# Antibody Fv swaps against a KATNIP domain-containing protein from Neoptera

Target sequence: MLDLEIVPERSLGCDAWEFVLGMHFSQSVAIIQSQVGTIRGVQVLYSDQNPLSVDLVINMPQDGIRLIFDPVAQRLKVIEIYNMKLVKLRYR

Starting Fv (chains H: and L:, each numbered sequentially; unprefixed residues are the target's): VH: EVQLVESGGGLVQPGGSLRLSCAASGFSFGPAMIHWVRQAPGKGLEWVASIWILVDERYYADSVKGRFTISADTSKNTAYLQMNSLRAEDTAVYYCARDRDGIVNLFYWYFHYWGQGTLVTVSS VL: DIQMTQSPSSLSASVGDRVTITCRASQSIGNGFAWYQQKPGKAPKLLIYSASTLASGVPSRFSGSRSGTDFTLTISSLQPEDFATYYCQQSYDNSPTFGQGTKVEIK

Computed backbone of the complex, before any changes:
Amino acid sequence: MLDLEIVPERSLGCDAWEFVLGMHFSQSVAIIQSQVGTIRGVQVLYSDQNPLSVDLVINMPQDGIRLIFDPVAQRLKVIEIYNMKLVKLRYR
Amino acid sequence: EVQLVESGGGLVQPGGSLRLSCAASGFSFGPAMIHWVRQAPGKGLEWVASIWILVDERYYADSVKGRFTISADTSKNTAYLQMNSLRAEDTAVYYCARDRDGIVNLFYWYFHYWGQGTLVTVSS
Amino acid sequence: DIQMTQSPSSLSASVGDRVTITCRASQSIGNGFAWYQQKPGKAPKLLIYSASTLASGVPSRFSGSRSGTDFTLTISSLQPEDFATYYCQQSYDNSPTFGQGTKVEIK
Repeated sequence: MLDLEIVPERSLGCDAWEFVLGMHFSQSVAIIQSQVGTIRGVQVLYSDQNPLSVDLVINMPQDGIRLIFDPVAQRLKVIEIYNMKLVKLRYR
Repeated sequence: EVQLVESGGGLVQPGGSLRLSCAASGFSFGPAMIHWVRQAPGKGLEWVASIWILVDERYYADSVKGRFTISADTSKNTAYLQMNSLRAEDTAVYYCARDRDGIVNLFYWYFHYWGQGTLVTVSS
Repeated sequence: DIQMTQSPSSLSASVGDRVTITCRASQSIGNGFAWYQQKPGKAPKLLIYSASTLASGVPSRFSGSRSGTDFTLTISSLQPEDFATYYCQQSYDNSPTFGQGTKVEIK
């Protein structure tokens, strides 16, 4: 189970890494791939029909976390924690 | 309709080179991950290489590292497998493949769509 | 490399039979596992992914299960179109490997 710190309106992460609002999609992927022993089952969701108008999403269903990116700029705009039972959260 | 069409197979001598193409249609190519899987005549399946086009990340089986290069051209909706220093054991039908619509799994790769395959024969 | 060992290598069965095929992984792979069907001269077709999830359009007579590192494909009532070769695949890491195949033949 991930043990993460919420920095409101800015980031979600730990001492080793964090997802920061405005972060590029490729940076977020690199973080996830560096954590292969800890973060698994990761899916990238996109639209085959409307790839530039439907958000890019990194879904982490084992952790109850969703990273939502603008599909044109590919920058992180929303960090969604949709199942708080799957992740340990610390608020700062 | 999702289509993957392989081409470029043929007869080549050992040590030779060949480039395979996988022409894609019916889905968004730019975000996709494309795989090459081969099957020697009368034998089982062997994964060869993969490319995640969106971030240009490339993966190779140990049996082909240093000899094969996977690439993609988004302006042509086509993935390529450049095969150099070919050996008799590279003789196979080469398939390109893709996971489900609208998804890339970063781990757990599954081959939901397959092309028809292209035959590569490496023989003197 | 993660080795996938299928059993049996071939079997003969009649229409209506219940058929089971097994595949053993050389290490723990969780549910990172799939089954494929291949008919002569055709590309493989995905039947089951994540060990037990039926792929779209696959008949409900196909099912998959896991017990530790042992994976089972079951066809509850064999149909004429099910005579084919079946392959298992581990999907645990970014180096997928396949079993050697199981040929299902008409008795």

Every structure and binding change here came from a computer prediction, not a measurement.

## H:A32W/H:I103T

Predicted binding was far weaker for H:A32W/H:I103T than for the starting design. H:A32 in CDR-H1 had grazed Y46, while H:I103 in CDR-H3 had packed against the target's strand at Q43 and L45. The mutant could not be placed with confidence. Tryptophan may have crowded the site, or threonine may have covered the strand poorly, but the swaps were not tried separately.

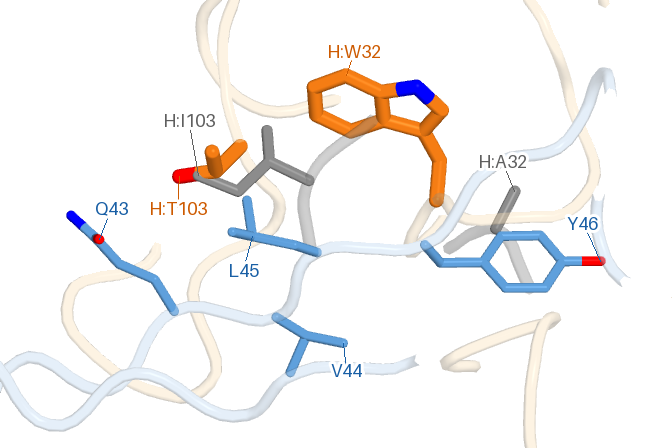
H:I103T and H:A32W near target Q43, V44, L45 and Y46, with old side chains gray, new ones orange and target residues blue. Dashes in these pictures mark polar contacts in a single prediction; the text goes by what most predictions agree on, which may be fewer bonds.

## H:D101Y

H:D101Y was predicted to boost binding and became the running best. The CDR-H3 aspartate had sat close to another negative charge, target D48. Tyrosine packed against D48 instead, and H:S28 gained hydrogen bonds to that residue's backbone. Replacing repulsion with a neutral ring probably let both loops settle around D48.

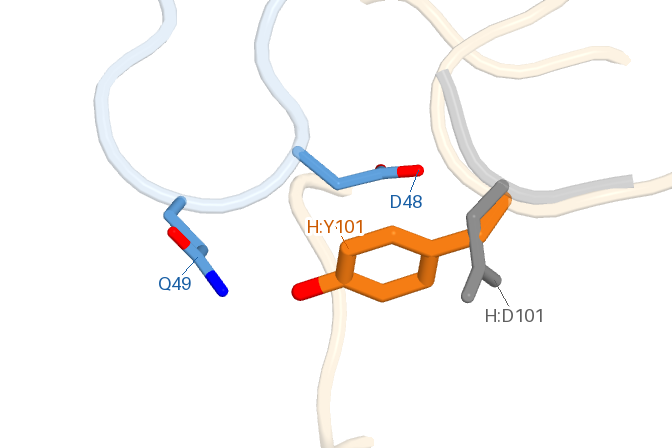
H:D101Y beside target D48 and Q49.

## H:S28A/L:N94Y

Computed binding went up with H:S28A/L:N94Y, and both swaps were carried forward. In CDR-H1, alanine gave up serine's side-chain hydrogen bond to D48 but kept the backbone bonds and the packing on D48 and P51. In CDR-L3, tyrosine brushed Q33, whereas asparagine had made no lasting contact. The hydroxyl of H:S28 seemed dispensable, though these modest changes did not reveal which swap helped.

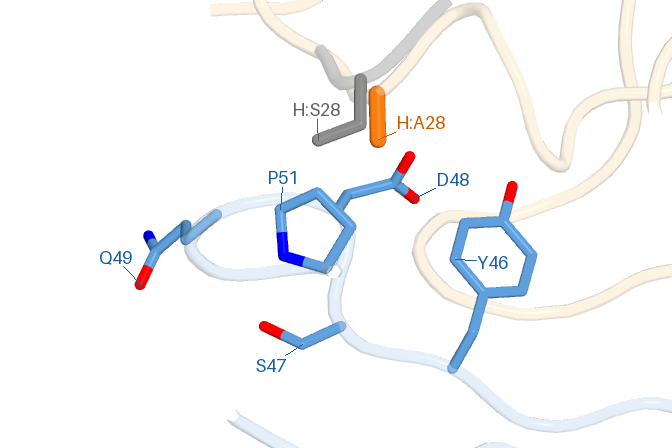
H:S28A beside the target loop from Y46 to P51.

## H:L54G/H:Y59F

The CDR-H2 mutant H:L54G/H:Y59F was expected to reduce affinity, so the running best stood. H:L54 had packed on F25 and L56, which glycine could not reach. H:Y59 had hydrogen-bonded to Q33, which phenylalanine, lacking the hydroxyl, only skimmed. Uncovering the hydrophobic patch was a plausible cost, but the pairing left that unproven.

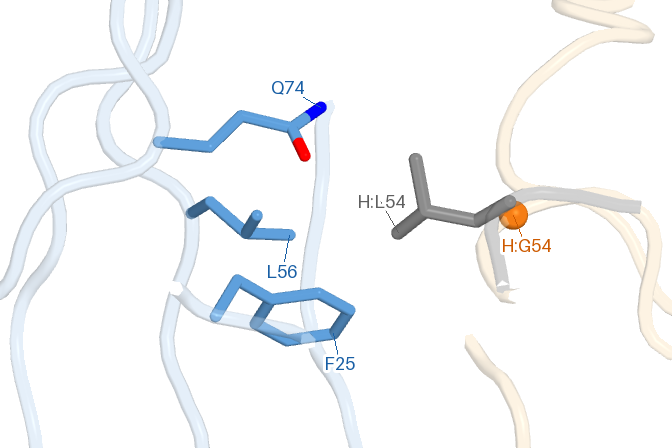
H:L54G near target F25, L56 and Q74.

## L:Y92R

L:Y92R left predicted binding about the same and was not kept. The CDR-L3 tyrosine had packed on R40 and bonded to it through the backbone. Arginine lost these contacts and put a positive charge near R40. That this cost so little suggested a peripheral, forgiving position.

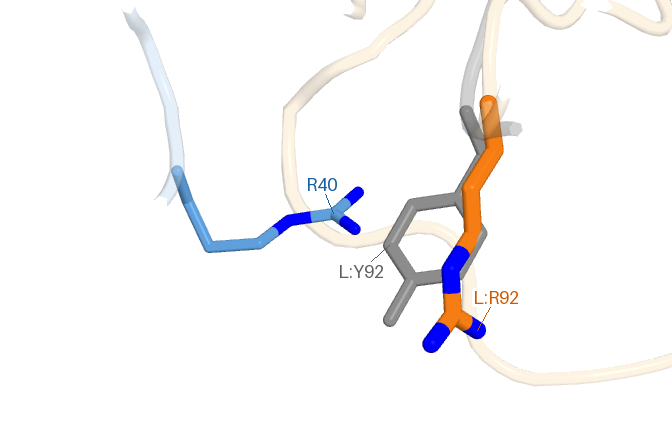
L:Y92R beside target R40.

## H:G102V

Computed binding fell sharply with H:G102V, which was dropped. This CDR-H3 glycine had paired backbone to backbone with Y46 and also hydrogen-bonded to D48. With valine, the prediction found no reliable binding arrangement. Glycine fits tight spaces and adopts backbone angles that other residues resist, and either property may have mattered here.

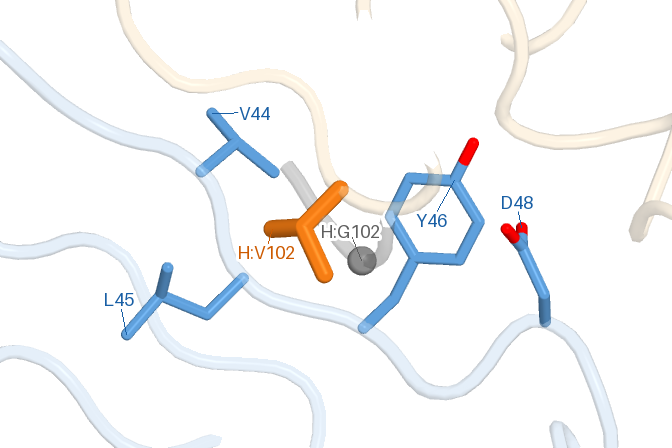
H:G102V near target V44, L45, Y46 and D48.

## H:L106S

H:L106S was predicted to diminish binding greatly and was set aside. The CDR-H3 leucine had nestled against I32 and V42 while its backbone paired with that of V42. The mutant's placement was too uncertain to yield contacts. Serine could in principle make the same backbone bond, so the loss of a hydrophobic anchor was the likelier cause.

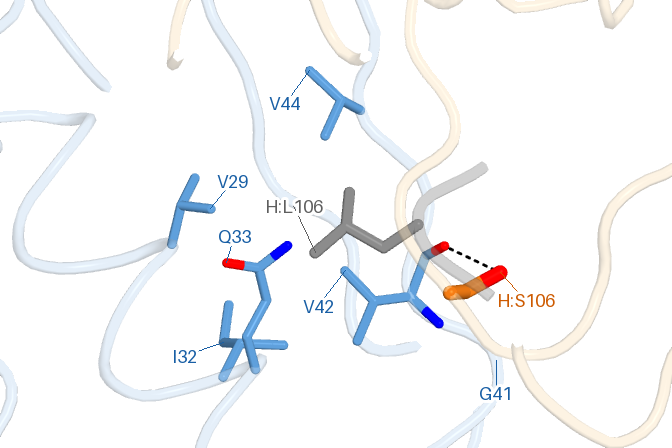
H:L106S among target V29, I32, Q33, V42 and V44.

## H:N105I

Predicted binding was much weaker with H:N105I, leaving the running best unchanged. The CDR-H3 asparagine had only light contact with V42 and Q43. Isoleucine still grazed V42, but nearby H:F107 stopped packing on it. These small changes hardly explained so large a drop; perhaps asparagine supported a loop shape that a branched side chain disturbed.

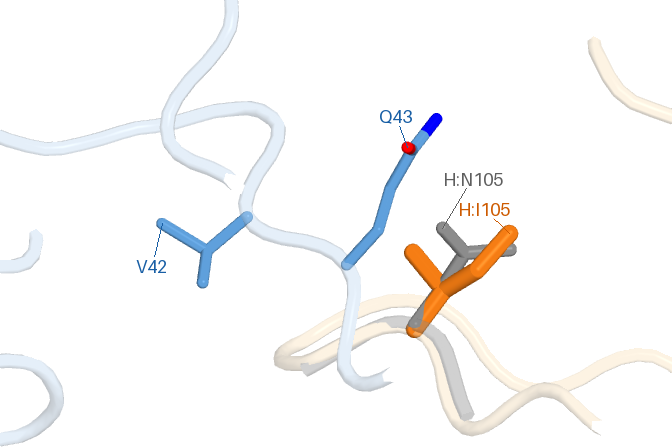
H:N105I near target V42 and Q43.

## H:P31L

H:P31L was expected to enhance affinity, and it joined the running best. Proline in CDR-H1 had rested on Y46, while leucine kept that contact and reached P51 as well. The longer nonpolar side chain appeared well suited to bridging the two target rings.

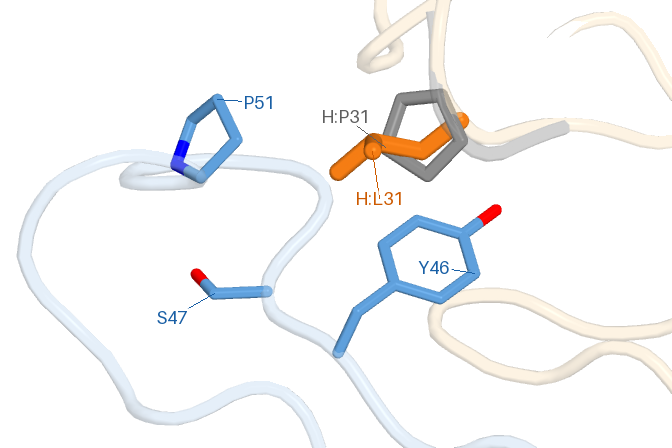
H:P31L beside target Y46, S47 and P51.

## L:S91G

Computed binding held roughly steady with L:S91G, which was not adopted. Neither residue at this CDR-L3 position engaged the target consistently. Elsewhere, H:F107 gained packing on Q33 and L:Y94 a hydrogen bond to it, while L:Y92 lost its backbone bond to R40. These indirect shifts may have offset each other.

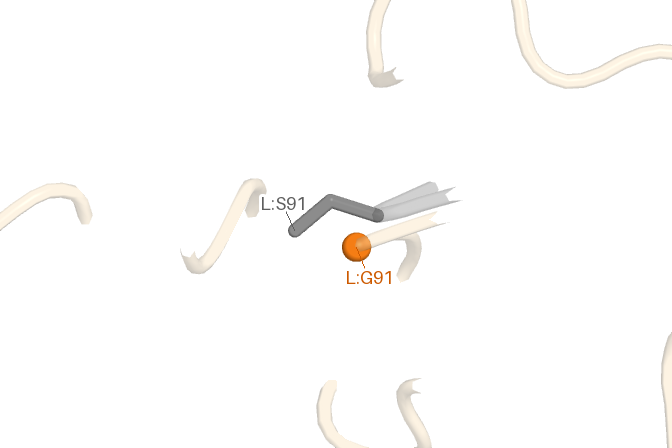
L:S91G, with no target residue close enough to be drawn.

## H:G102Q

H:G102Q made predicted binding far weaker and was discarded. Glutamine preserved glycine's backbone bonds to Y46 and D48, and added packing and hydrogen bonds at S47 and D48. However, H:A28 lost its backbone pairing with D48. Accommodating a side chain probably distorted the fit around this target loop, at a cost the new contacts could not repay.

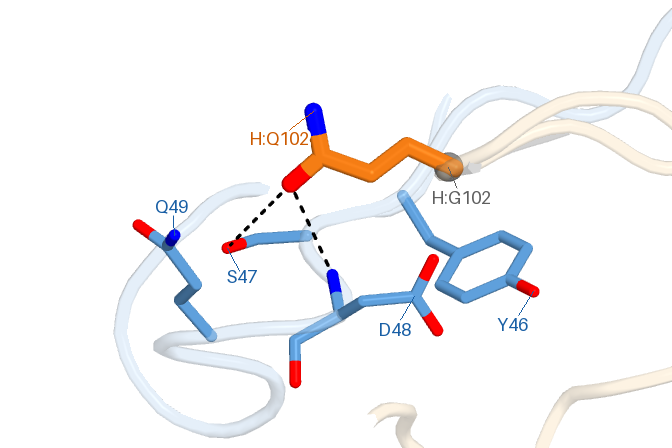
H:G102Q beside target Y46, S47, D48 and Q49.

## H:A28P/H:Y59M

A steep fall in computed binding followed H:A28P/H:Y59M, and neither swap was kept. H:A28 had held D48 through backbone hydrogen bonds and packed on D48 and P51, while H:Y59 had bonded to Q33. No dependable complex emerged for the mutant. Proline lacks a backbone NH and restricts loop shape, making it a natural suspect, though methionine also removed the hydroxyl at H:59.

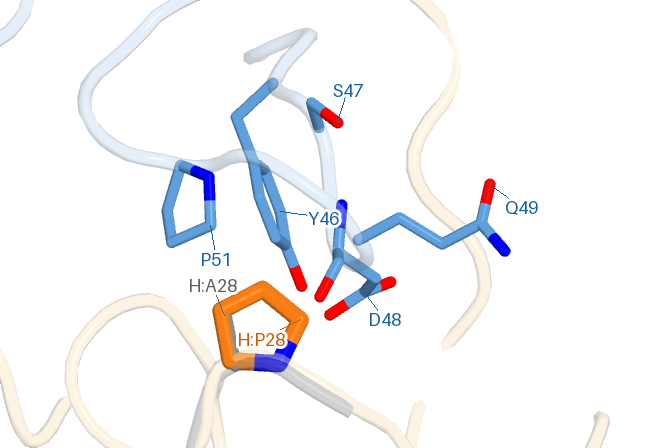
H:A28P, laid onto the earlier design's pose, beside the target loop from Y46 to P51.

## H:G102R

H:G102R was expected to reduce affinity severely, so glycine stayed. The backbone bonds to Y46 and D48 disappeared, and arginine merely brushed V44, L45 and Y46. H:A28 again lost its backbone pairing with D48, and H:I103 came off Q43. Even a charge opposite to that of D48 did not help, reinforcing the inference that this position had little tolerance for a side chain.

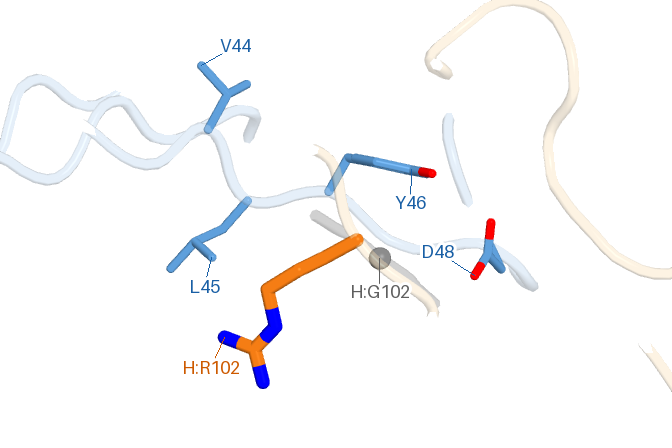
H:G102R near target V44, L45, Y46 and D48.

## H:E57Q/H:D99N

Predicted binding was stronger with H:E57Q/H:D99N, the new running best. In CDR-H2, glutamine maintained glutamate's hydrogen bond to Q33. In CDR-H3, asparagine bonded to Y46, where aspartate had had no stable target contact. Both swaps replaced an acid with a similarly sized amide. The new bond or the reduced negative charge could have helped, and neither swap could be credited alone.

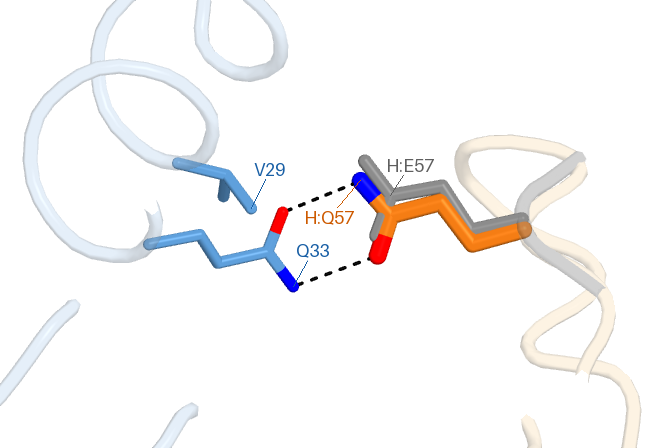
H:E57Q near target V29 and Q33.

## H:N99D/H:G102L

H:N99D/H:G102L was predicted to diminish binding drastically and was not carried forward. It replaced the asparagine that bonded to Y46 and the glycine that held Y46 and D48, and the resulting pose was unreliable. Aspartate at H:99 had been compatible with earlier designs, whereas every other replacement of H:G102 had fared badly, so leucine was probably the main problem.

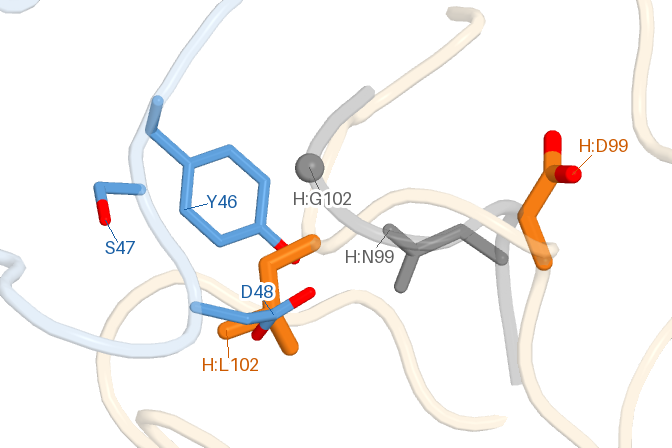
H:G102L and H:N99D, laid onto the earlier design's pose, near target Y46, S47 and D48.

## H:Y59N

With H:Y59N, computed binding was essentially unchanged, and tyrosine was retained. The shorter asparagine lost the hydrogen bond to Q33 and made no other steady contact. That bond therefore seemed expendable, which pointed toward H:L54G and H:A28P as the costlier swaps in their pairs, although those had used different residues at H:59.

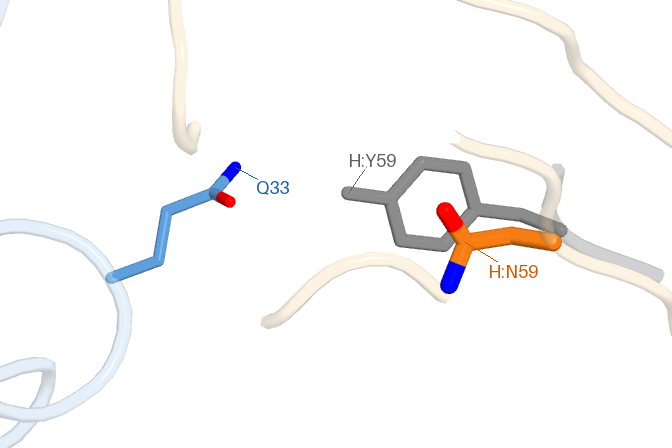
H:Y59N near target Q33.

## The resulting design and the target's preferences

The best design overall carried H:S28A/H:P31L/H:E57Q/H:D99N/H:D101Y/L:N94Y. Its predicted binding was far stronger than the starting design's, and its interface was modelled with confidence.

Final Fv: VH: EVQLVESGGGLVQPGGSLRLSCAASGFAFGLAMIHWVRQAPGKGLEWVASIWILVDQRYYADSVKGRFTISADTSKNTAYLQMNSLRAEDTAVYYCARNRYGIVNLFYWYFHYWGQGTLVTVSS VL: DIQMTQSPSSLSASVGDRVTITCRASQSIGNGFAWYQQKPGKAPKLLIYSASTLASGVPSRFSGSRSGTDFTLTISSLQPEDFATYYCQQSYDYSPTFGQGTKVEIK

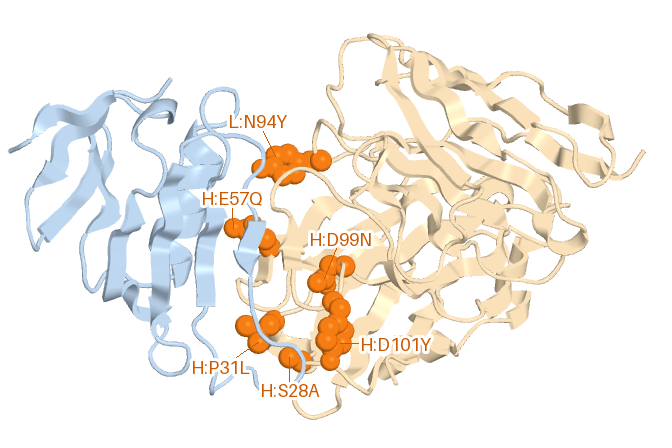
The whole final complex, with the target pale blue, the binder pale orange and side chains that differ from the start as orange spheres.

Above all, the predictions favored an intact CDR-H3 along the target's strand, with the backbones of H:G102, H:V104 and H:L106 paired to Y46, V44 and V42. They called for glycine at H:102, asparagine rather than isoleucine at H:105, and a sizeable hydrophobic side chain at H:106 against I32 and V42. H:I103 and H:F107 supplied flanking packing, and H:W52, H:L54 and H:V55 covered the patch around F25, though none of these was tested alone.

Around Y46, D48 and P51, the predictions favored a neutral ring at H:101 and leucine at H:31, alongside the untested salt bridge from H:R98 to D48. Alanine with its backbone free to bond sufficed at H:28, and amides at H:57 and H:99 helped as a pair. H:59, L:91 and L:92 tolerated single swaps without predicted gain. The clearest things to avoid were an acid beside D48, a small polar residue at H:106 and any side chain at H:102, even one that added contacts; proline at H:28 and glycine at H:54 were probable liabilities too.